# Substitutions in a minibinder for dTDP-4-dehydrorhamnose 3,5-epimerase

The target is dTDP-4-dehydrorhamnose 3,5-epimerase, an enzyme of rhamnose biosynthesis. The site comprises an exposed β-strand and the strands and loops around it.

Target sequence: MHTEALALPGCQLVHLDRFEDARGCFVKTYQRAAFEAAGMEPLEGESFYTVSRQGVLRGMHFQIPPAQHAKLVHCQAGRVLDVFIDLRRGSPHYGQHQAIELSGDTGLALYLPAGIAHGFLTLSEQACMSYQVSSPHSPAHDAGIRWDSFGFDWPIAQPVLSERDQRHPALADFDSPFA

Starting 72-residue minibinder: MEYRAEVVKEVESGGYRRLEVAIYKDDSKRPIGIIDLFNNGRRLADAFRLYGSSPRQRRAVRRAIEEFLRRQ

In silico complex, binder last:
């Protein structure tokens, strides 16, 4: 496993161990010892995945303190445009986003520390996005930033969103609880 | 409203190059965001699909990438 620092502090591009043969591929996603050696928080809360159709946008999600968490984000199949936002008030990058394409034909994943909002747009006909997080889902601490409120120009005019994702506050109106 | 872009970092890793392109709005000295593009010859051309519907942003990013490649 190999990591590259991304522009937002503590965000990492993770090169997963990926092995191919005539049957397909095997990918090691979460390796606790490798994460600790790279200075990333252990992700021992839970694991889950979503399957999304083209044009579906999920985000921009995070959990607020005291249920904040780090996450590993991996596109197992398909292609997505992944976008994340620095919500840490002490960061010189507060309110800045970073955007990167993820696909199932690479061994690339994202490590996002607590205080980073995350979302994605499904570019392929279907995509499977898997998550490993450092603390479990806490509905009382679920929060978000509105997808179209931070200056990123998504390659879609009318994404498909849940009702919850349509109702998040704009970034400019968000009083961040992250340091 | 005008956009400016700059390639601010290139990272080579395995069989690809990753470019970090900073996006600035108007006269701001601080970028509004970063777009990561993979440059493997074909992948860079495909990256244009990631800029959304704003022609001004797409033009700024394209210009920055073209200028960066010209200096190679």
């Amino acid at each position: 496993m190999h990591t590259e620092a991304l522009a937002l502090p503590g965000c990492q591009l993770v090169h997963l161990d990926r092995f191919e043969d005539a049957r397909g591929c095997f990918v090691k996603t979460y390796q606790r010892a490798a994460f600790e050696a790279a200075g990333m928080e252990p992700l021992e809360g839970e694991s889950f995945y979503t399957v999304s159709r083209q044009g579906v946008l999920r985000g921009m999600h995070f959990q607020i303190p005291p249920a904040q968490h780090a996450k590993l984000v991996h596109c197992q199949a398909g292609r997505v445009l992944d976008v994340f936002i620095d919500l840490r008030r002490g960061s010189p990058h507060y309110g800045q986003h970073q955007a990167i394409e993820l696909s199932g034909d690479t061994g690339l994943a994202l490590y996002l520390p607590a205080g980073i909002a995350h979302g994605f747009l499904t570019l392929s006909e279907q995509a499977c996005m898997s998550y490993q997080v450092s603390s479990p889902h806490s509905p009382a601490h679920d929060a978000g930033i509105r997808w179209d409120s931070f200056g990123f120009d998504w390659p879609i005019a009318q994404p498909v969103l849940s009702e919850r994702d349509q109702r998040h506050p704009a970034l400019a109106d968000f009083d961040s609880p992250f340091a | 409203m005008e956009y400016r872009a700059e390639v601010v970092k290139e990272v080579e890793s395995g069989g690809y190059r990753r470019l970090e392109v900073a996006i600035y709005k108007d006269d701001s000295k601080r970028p509004i965001g970063i777009i990561d593009l993979f440059n493997n010859g074909r992948r860079l051309a495909d990256a244009f699909r990631l800029y959304g519907s704003s022609p001004r942003q797409r033009r700024a990013v394209r210009r920055a990438i073209e200028e960066f490649l010209r200096r190679q």

All structures and binding outcomes here are computed predictions, not laboratory measurements.

Initially, the binder's third strand pairs with the target's backbone at H97 and A99, while its second strand reaches target E4 and H15. Each step makes substitutions in the parent, meaning the best binder so far.

## Step 1: Y16F

What follows from Y16F, which removes a hydroxyl from the binder's second strand?

Prediction: Binding is expected to diminish sharply. Binder Y16 hydrogen-bonds to target E4 and H15 and rests against H15, whereas the variant has no reliable bound arrangement. Since phenylalanine keeps the ring, the hydroxyl's bonds probably matter in this parent, which is retained.

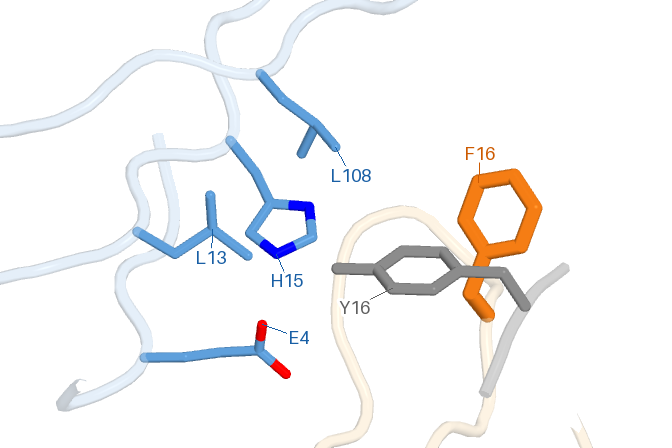
Y16F overlaid on the parent's pose, with the old side chain gray, the new one orange, and target E4, L13, H15 and L108 blue. The close-ups each come from a single predicted structure, whose polar contacts are dashed; the description keeps to bonds found in a majority of the models.

## Step 2: G33Y/D36Y/F38V/S53W

How does the binder fare with G33Y/D36Y/F38V/S53W, spanning its third strand and a loop?

Prediction: The set is predicted to diminish binding greatly and is discarded. In the parent, D36 and F38 both lie against target I100, while G33 and S53 only graze the target. The variant cannot be placed with confidence, and no single substitution can be blamed.

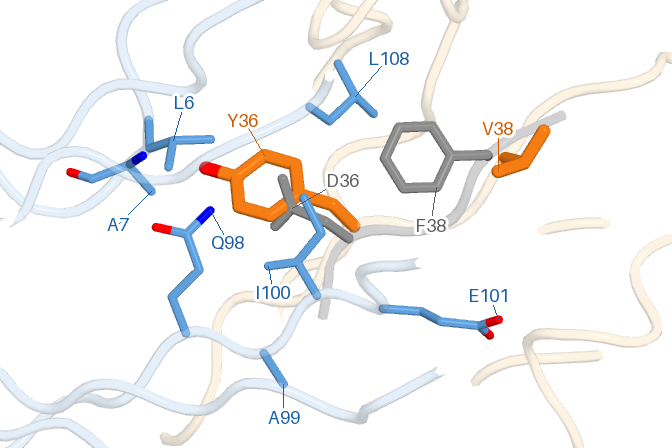
D36Y/F38V on the parent's pose, near target Q98, A99, I100 and L108.

## Step 3: R30H

What does R30H do in the loop before the binder's third strand?

Prediction: Modelled binding is essentially unchanged, so the parent stays. Binder R30 hydrogen-bonds to the backbone of target P92 and Y94 and leans on Q96. Histidine holds no lasting contact, and binder S54 also leaves target D153, suggesting that these interactions are dispensable here.

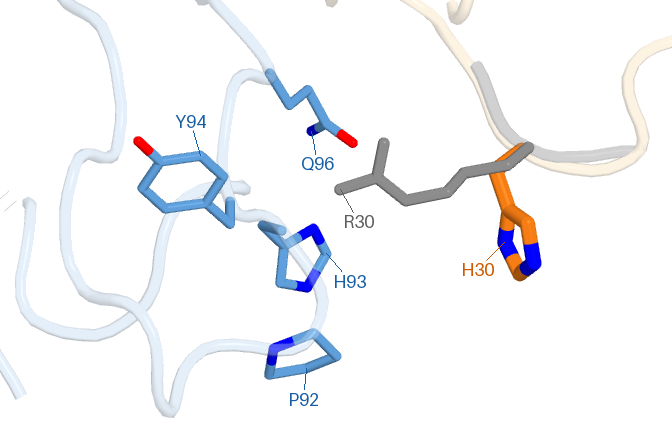
R30H beside target P92, H93, Y94 and Q96.

## Step 4: D36I

What happens when D36I puts a branched hydrocarbon on the third strand?

Prediction: Computed binding diminishes steeply, and aspartate stays. Binder D36 hydrogen-bonds to target Q98, contacts I100 and pairs with the backbone of A99. Isoleucine's side chain cannot hydrogen-bond, which may explain why no dependable complex emerges.

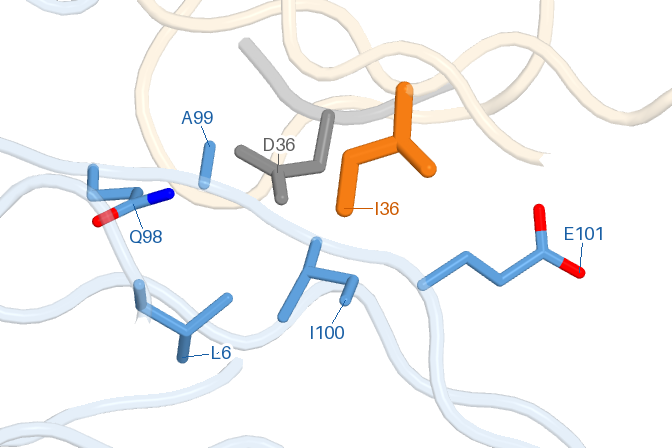
D36I on the parent's pose, among target L6, Q98, A99 and I100.

## Step 5: D36M

How does D36M, with a flexible side chain, compare with the parent?

Prediction: It too is predicted to diminish binding greatly and is dropped. The variant has no convincing pose. Methionine bends more readily than isoleucine, so the shared loss suggests that the site prefers a short polar partner for target Q98.

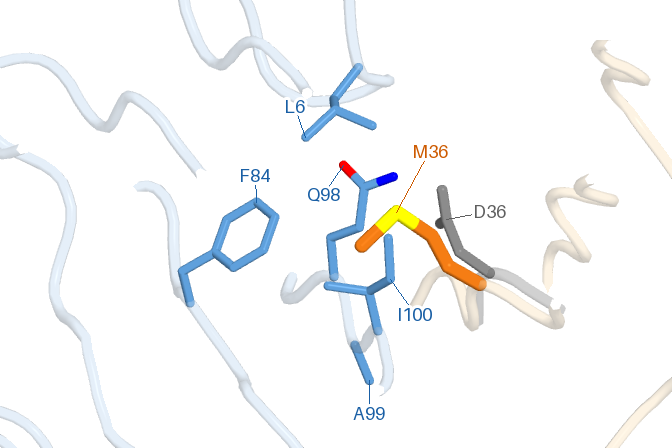
D36M on the parent's pose, near target F84, Q98, A99 and I100.

## Step 6: I34F

What is the effect of I34F, which adds a ring to the third strand?

Prediction: I34F is predicted to boost binding, and this variant becomes the parent. Phenylalanine preserves the backbone pairing with target H97 and A99 and the packing against A7 and Q98, while also reaching L8 and H93. The broader side chain plausibly fills this patch better. Binder K9 and E20 also gain hydrogen bonds to the target backbone, at A5 and A7 respectively.

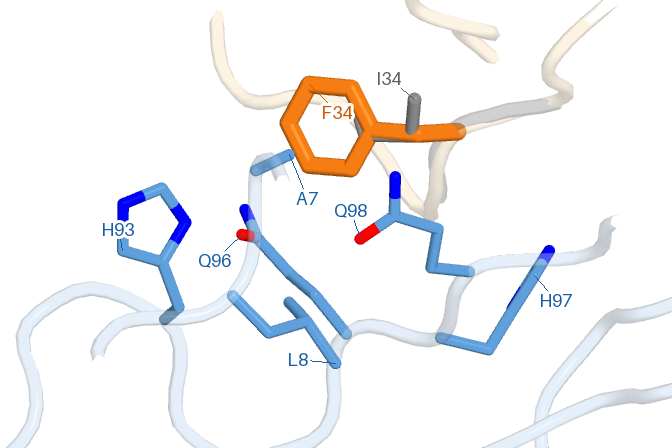
I34F among target A7, L8, H93 and Q98.

## Step 7: I32L/F34Y/D36I/L50I

What comes of I32L/F34Y/D36I/L50I, in the third strand and first helix?

Prediction: Expected binding is greatly diminished, leaving the parent in place. Binder I32, F34 and D36 all pair with the target strand, while L50 hardly reaches the target. The variant has no trustworthy placement. D36I, damaging alone earlier, could account for this, so its companions cannot be judged.

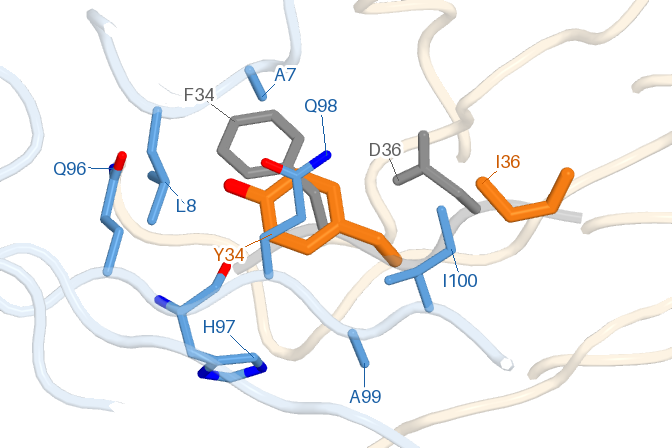
F34Y/D36I on the parent's pose, with target A7, L8, Q98 and I100.

## Step 8: S53V

How does binding respond to S53V in a binder loop?

Prediction: The substitution is predicted to diminish binding severely, so serine remains. Binder S53 only brushes target P155, yet the valine variant cannot be positioned reliably. The contacts do not explain this loss.

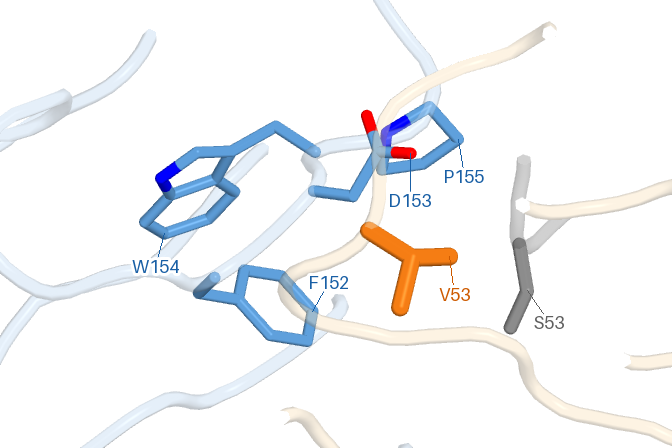
S53V on the parent's pose, near target F152, D153, W154 and P155.

## Step 9: E20D

What happens when E20D shortens an acidic side chain on the second strand?

Prediction: Modelled binding diminishes, and glutamate is kept. Binder E20 lies against target A7 and hydrogen-bonds to its backbone, whereas aspartate merely grazes target Q98. The bond from binder K9 to target A5 also disappears. With the charge unchanged, reach seems to matter.

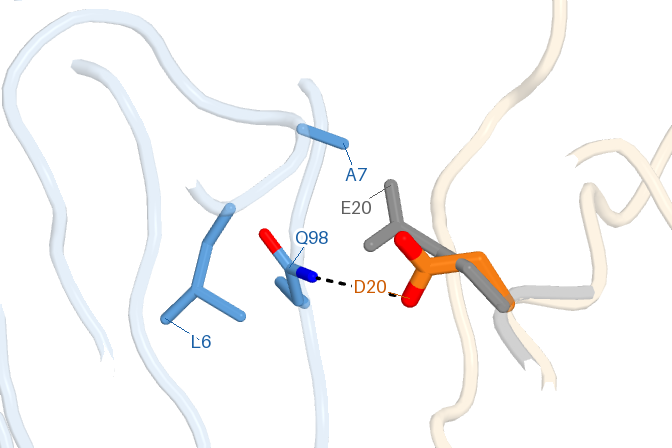
E20D beside target L6, A7 and Q98.

## Step 10: Y16H/I32H/G33L/L50R

What is the net effect of Y16H/I32H/G33L/L50R, spread across two strands and the first helix?

Prediction: Computed binding stays about level, and the parent is kept. Binder H32 trades backbone pairing with target H97 for a hydrogen bond to the backbone of G151, and binder L33 settles against target H97 and F152. However, binder H16 has no steady partner, binder R50 approaches the like-charged target R79, and binder S54 and Q57 lose target D153. Gains and losses may cancel. In this combination, binder Y16 appears replaceable.

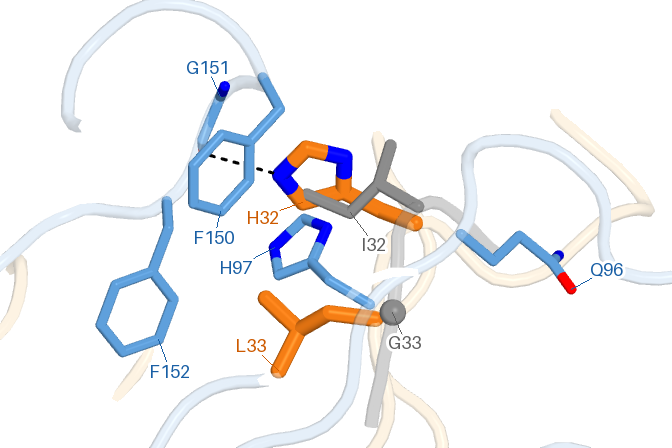
I32H/G33L with target H97, G151 and F152.

## Step 11: F34L

What does F34L do, exchanging the third strand's ring for a branched side chain?

Prediction: A large drop in binding is predicted, so phenylalanine stays. Binder F34 spans target A7, L8, H93 and Q98, while the leucine variant finds no dependable pose. Hydrophobicity alone seems insufficient, and shape probably counts.

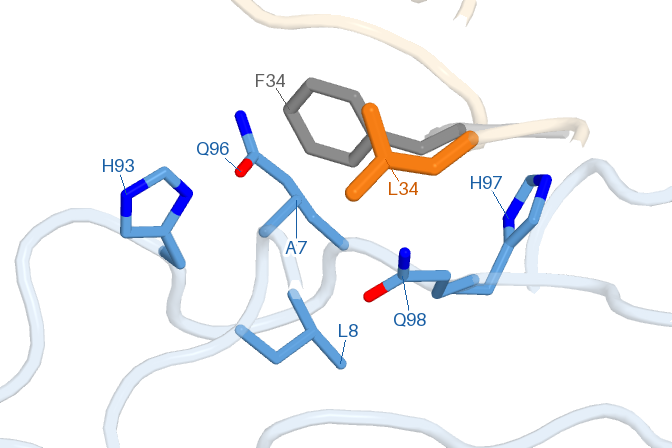
F34L on the parent's pose, among target A7, L8, H93 and Q98.

## Step 12: G52F

What follows when G52F gives a loop glycine a bulky side chain?

Prediction: A boost in binding is expected, and G52F is carried forward. Binder G52 scarcely meets target P155, and phenylalanine only skims D153 and P155. These contacts offer no clear explanation for the gain.

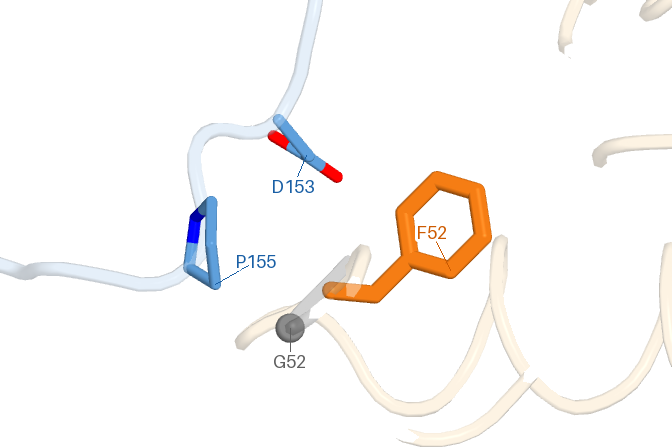
G52F near target D153 and P155, with the old binder laid onto the new pose.

## Step 13: L50I

How does L50I, a swap of isomers in the first helix, affect binding?

Prediction: No appreciable change in binding is computed, and the parent stands. Binder L50 makes only glancing contact with target P155, and isoleucine has no persistent partner, so little seems to be at stake.

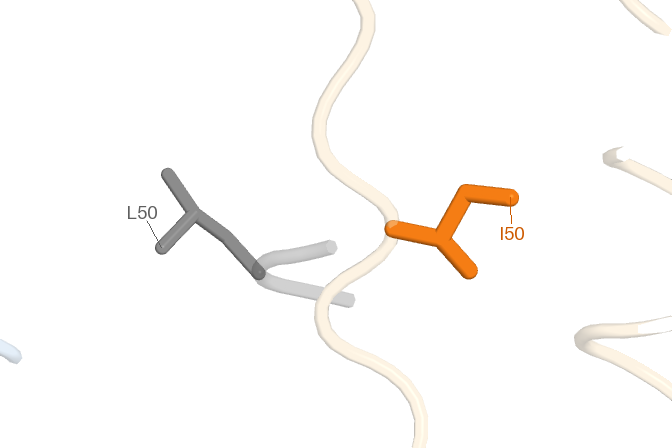
L50I with the old binder laid onto the new pose and no target residue near enough to draw.

## Step 14: E20L

What results from making a second-strand position nonpolar with E20L?

Prediction: E20L is predicted to diminish binding and is not kept. Leucine still rests on target A7 but loses glutamate's hydrogen bonds to the A7 backbone and to target Q98. Binder K9 again releases target A5. Together with E20D, this suggests a preference for a long polar side chain.

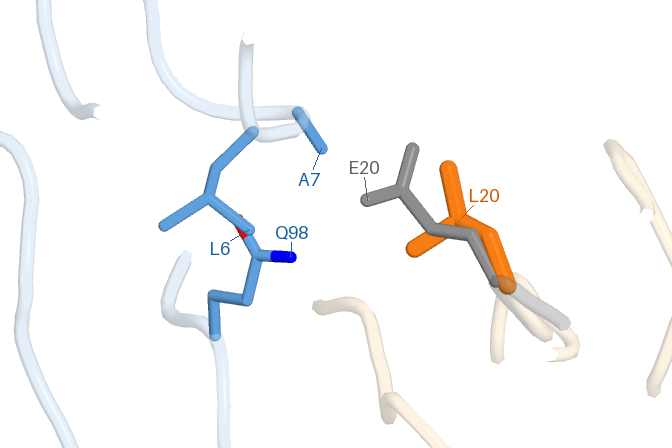
E20L next to target L6, A7 and Q98.

## Step 15: V11S/E20R/I32N/F34W

How does V11S/E20R/I32N/F34W, distributed over three binder strands, compare with the parent?

Prediction: Together these substitutions are predicted to boost binding, and all enter the parent. Binder S11 hydrogen-bonds to target E4, which valine only leaned on. Binder R20, still long and polar, shifts its backbone partner from target A7 to A5 and lies against L6. Binder N32 leaves target H97 to bond with the backbone of G151. Binder W34 keeps phenylalanine's contacts and adds target Q96.

Elsewhere, binder Y3 hydrogen-bonds to target D153, while binder K25 forms a salt bridge with D153 and bonds to the G151 backbone. Binder K9 loses target A5, and binder F38 loses target L13 and I100. The gain cannot be assigned to any one substitution.

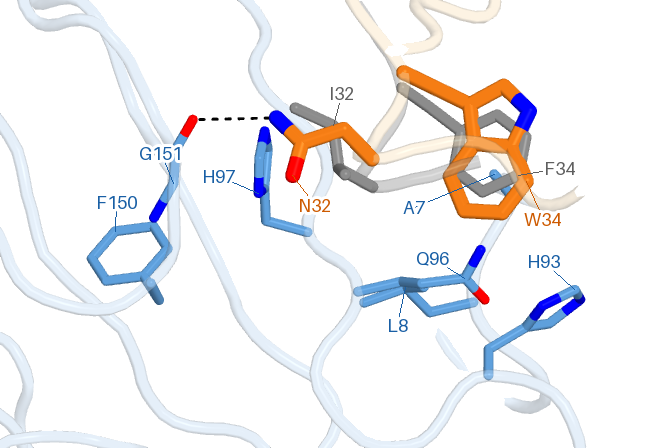
I32N/F34W with target A7, L8, H93, Q96, H97 and G151.

## Step 16: W34I

What happens when W34I restores the starting residue on the third strand?

Prediction: Modelled binding diminishes sharply, so tryptophan is retained. Isoleucine maintains the backbone pairing and touches target A7 and Q98, but gives up L8, H93 and Q96. Binder Y3, S13 and K25 also lose hydrogen bonds, and new contacts from binder Y51 and S53 apparently fail to compensate. This supports a broad ring at binder position 34, without showing whether tryptophan beats phenylalanine.

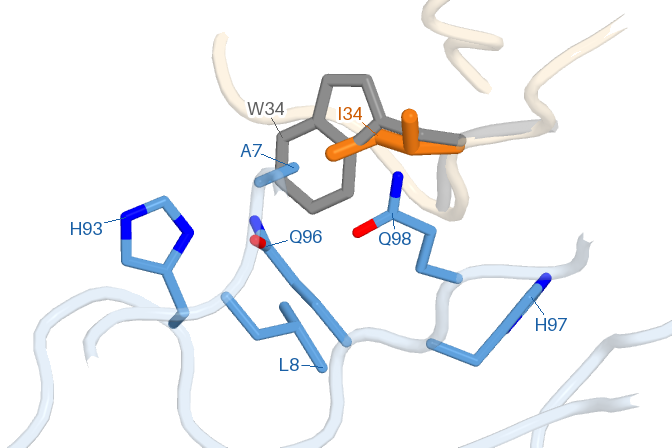
W34I among target A7, L8, H93, Q96 and Q98.

## Step 17: Y51N

What does Y51N do, placing a small amide in the first helix?

Prediction: Binding is expected to diminish, and tyrosine stays. Binder Y51 both lies against and hydrogen-bonds to target E101, whereas asparagine, probably too short, only brushes target P155. Binder K25 loses its salt bridge to target D153, binder S13 loses its bond to target H15, and binder R49 nears the like-charged target R79. New packing by binder S13 and F38 seems insufficient to offset this.

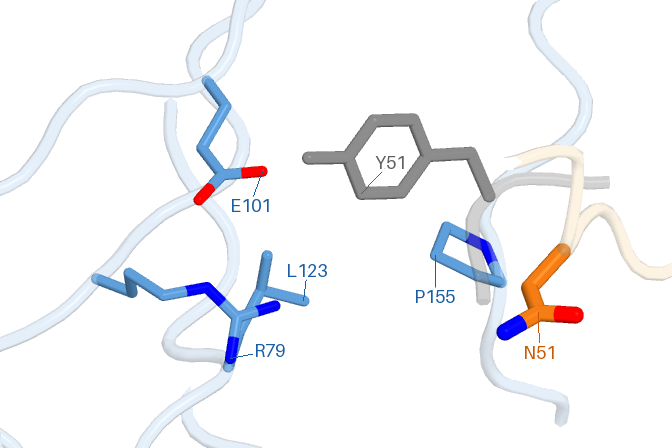
Y51N with target R79, E101, L123 and P155.

## The resulting design

The best design overall comes from step 15. It carries V11S/E20R/I32N/I34W/G52F relative to the start and is predicted to bind far better.

Final sequence: MEYRAEVVKESESGGYRRLRVAIYKDDSKRPNGWIDLFNNGRRLADAFRLYFSSPRQRRAVRRAIEEFLRRQ

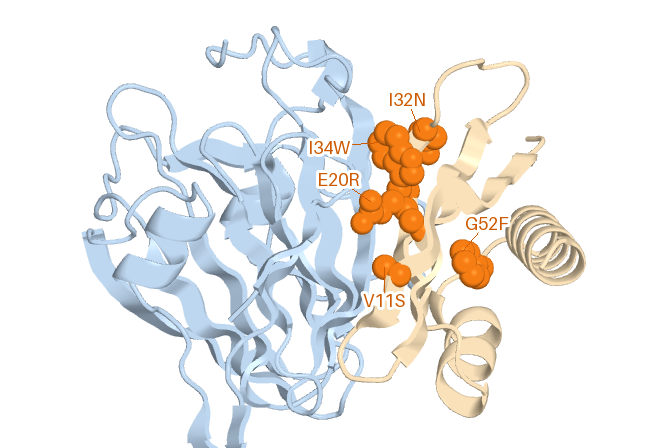
The whole final complex, with the target pale blue, the binder pale orange, and side chains that differ from the start as orange spheres.

## What this target wants

The predictions favor a binder strand that pairs with target H97 and A99 through binder positions 34 and 36. At 34 they favor phenylalanine or tryptophan, broad enough to reach target L8 and H93. At 36 they favor aspartate, which hydrogen-bonds to target Q98.

Around this core, they favor a long polar residue at binder position 20 to reach the target backbone at A5 or A7, and tyrosine at 51 to engage target E101. Phenylalanine at binder 52 and serine at 53 are also preferred, for reasons the contacts leave open. Polar partners for target E4, H15, G151 and D153 accompany the best design, though their separate contributions are uncertain.

The predictions argue against isoleucine or leucine at binder position 34, isoleucine or methionine at 36, aspartate or leucine at 20, asparagine at 51 and valine at 53, as well as Y16F in the starting binder.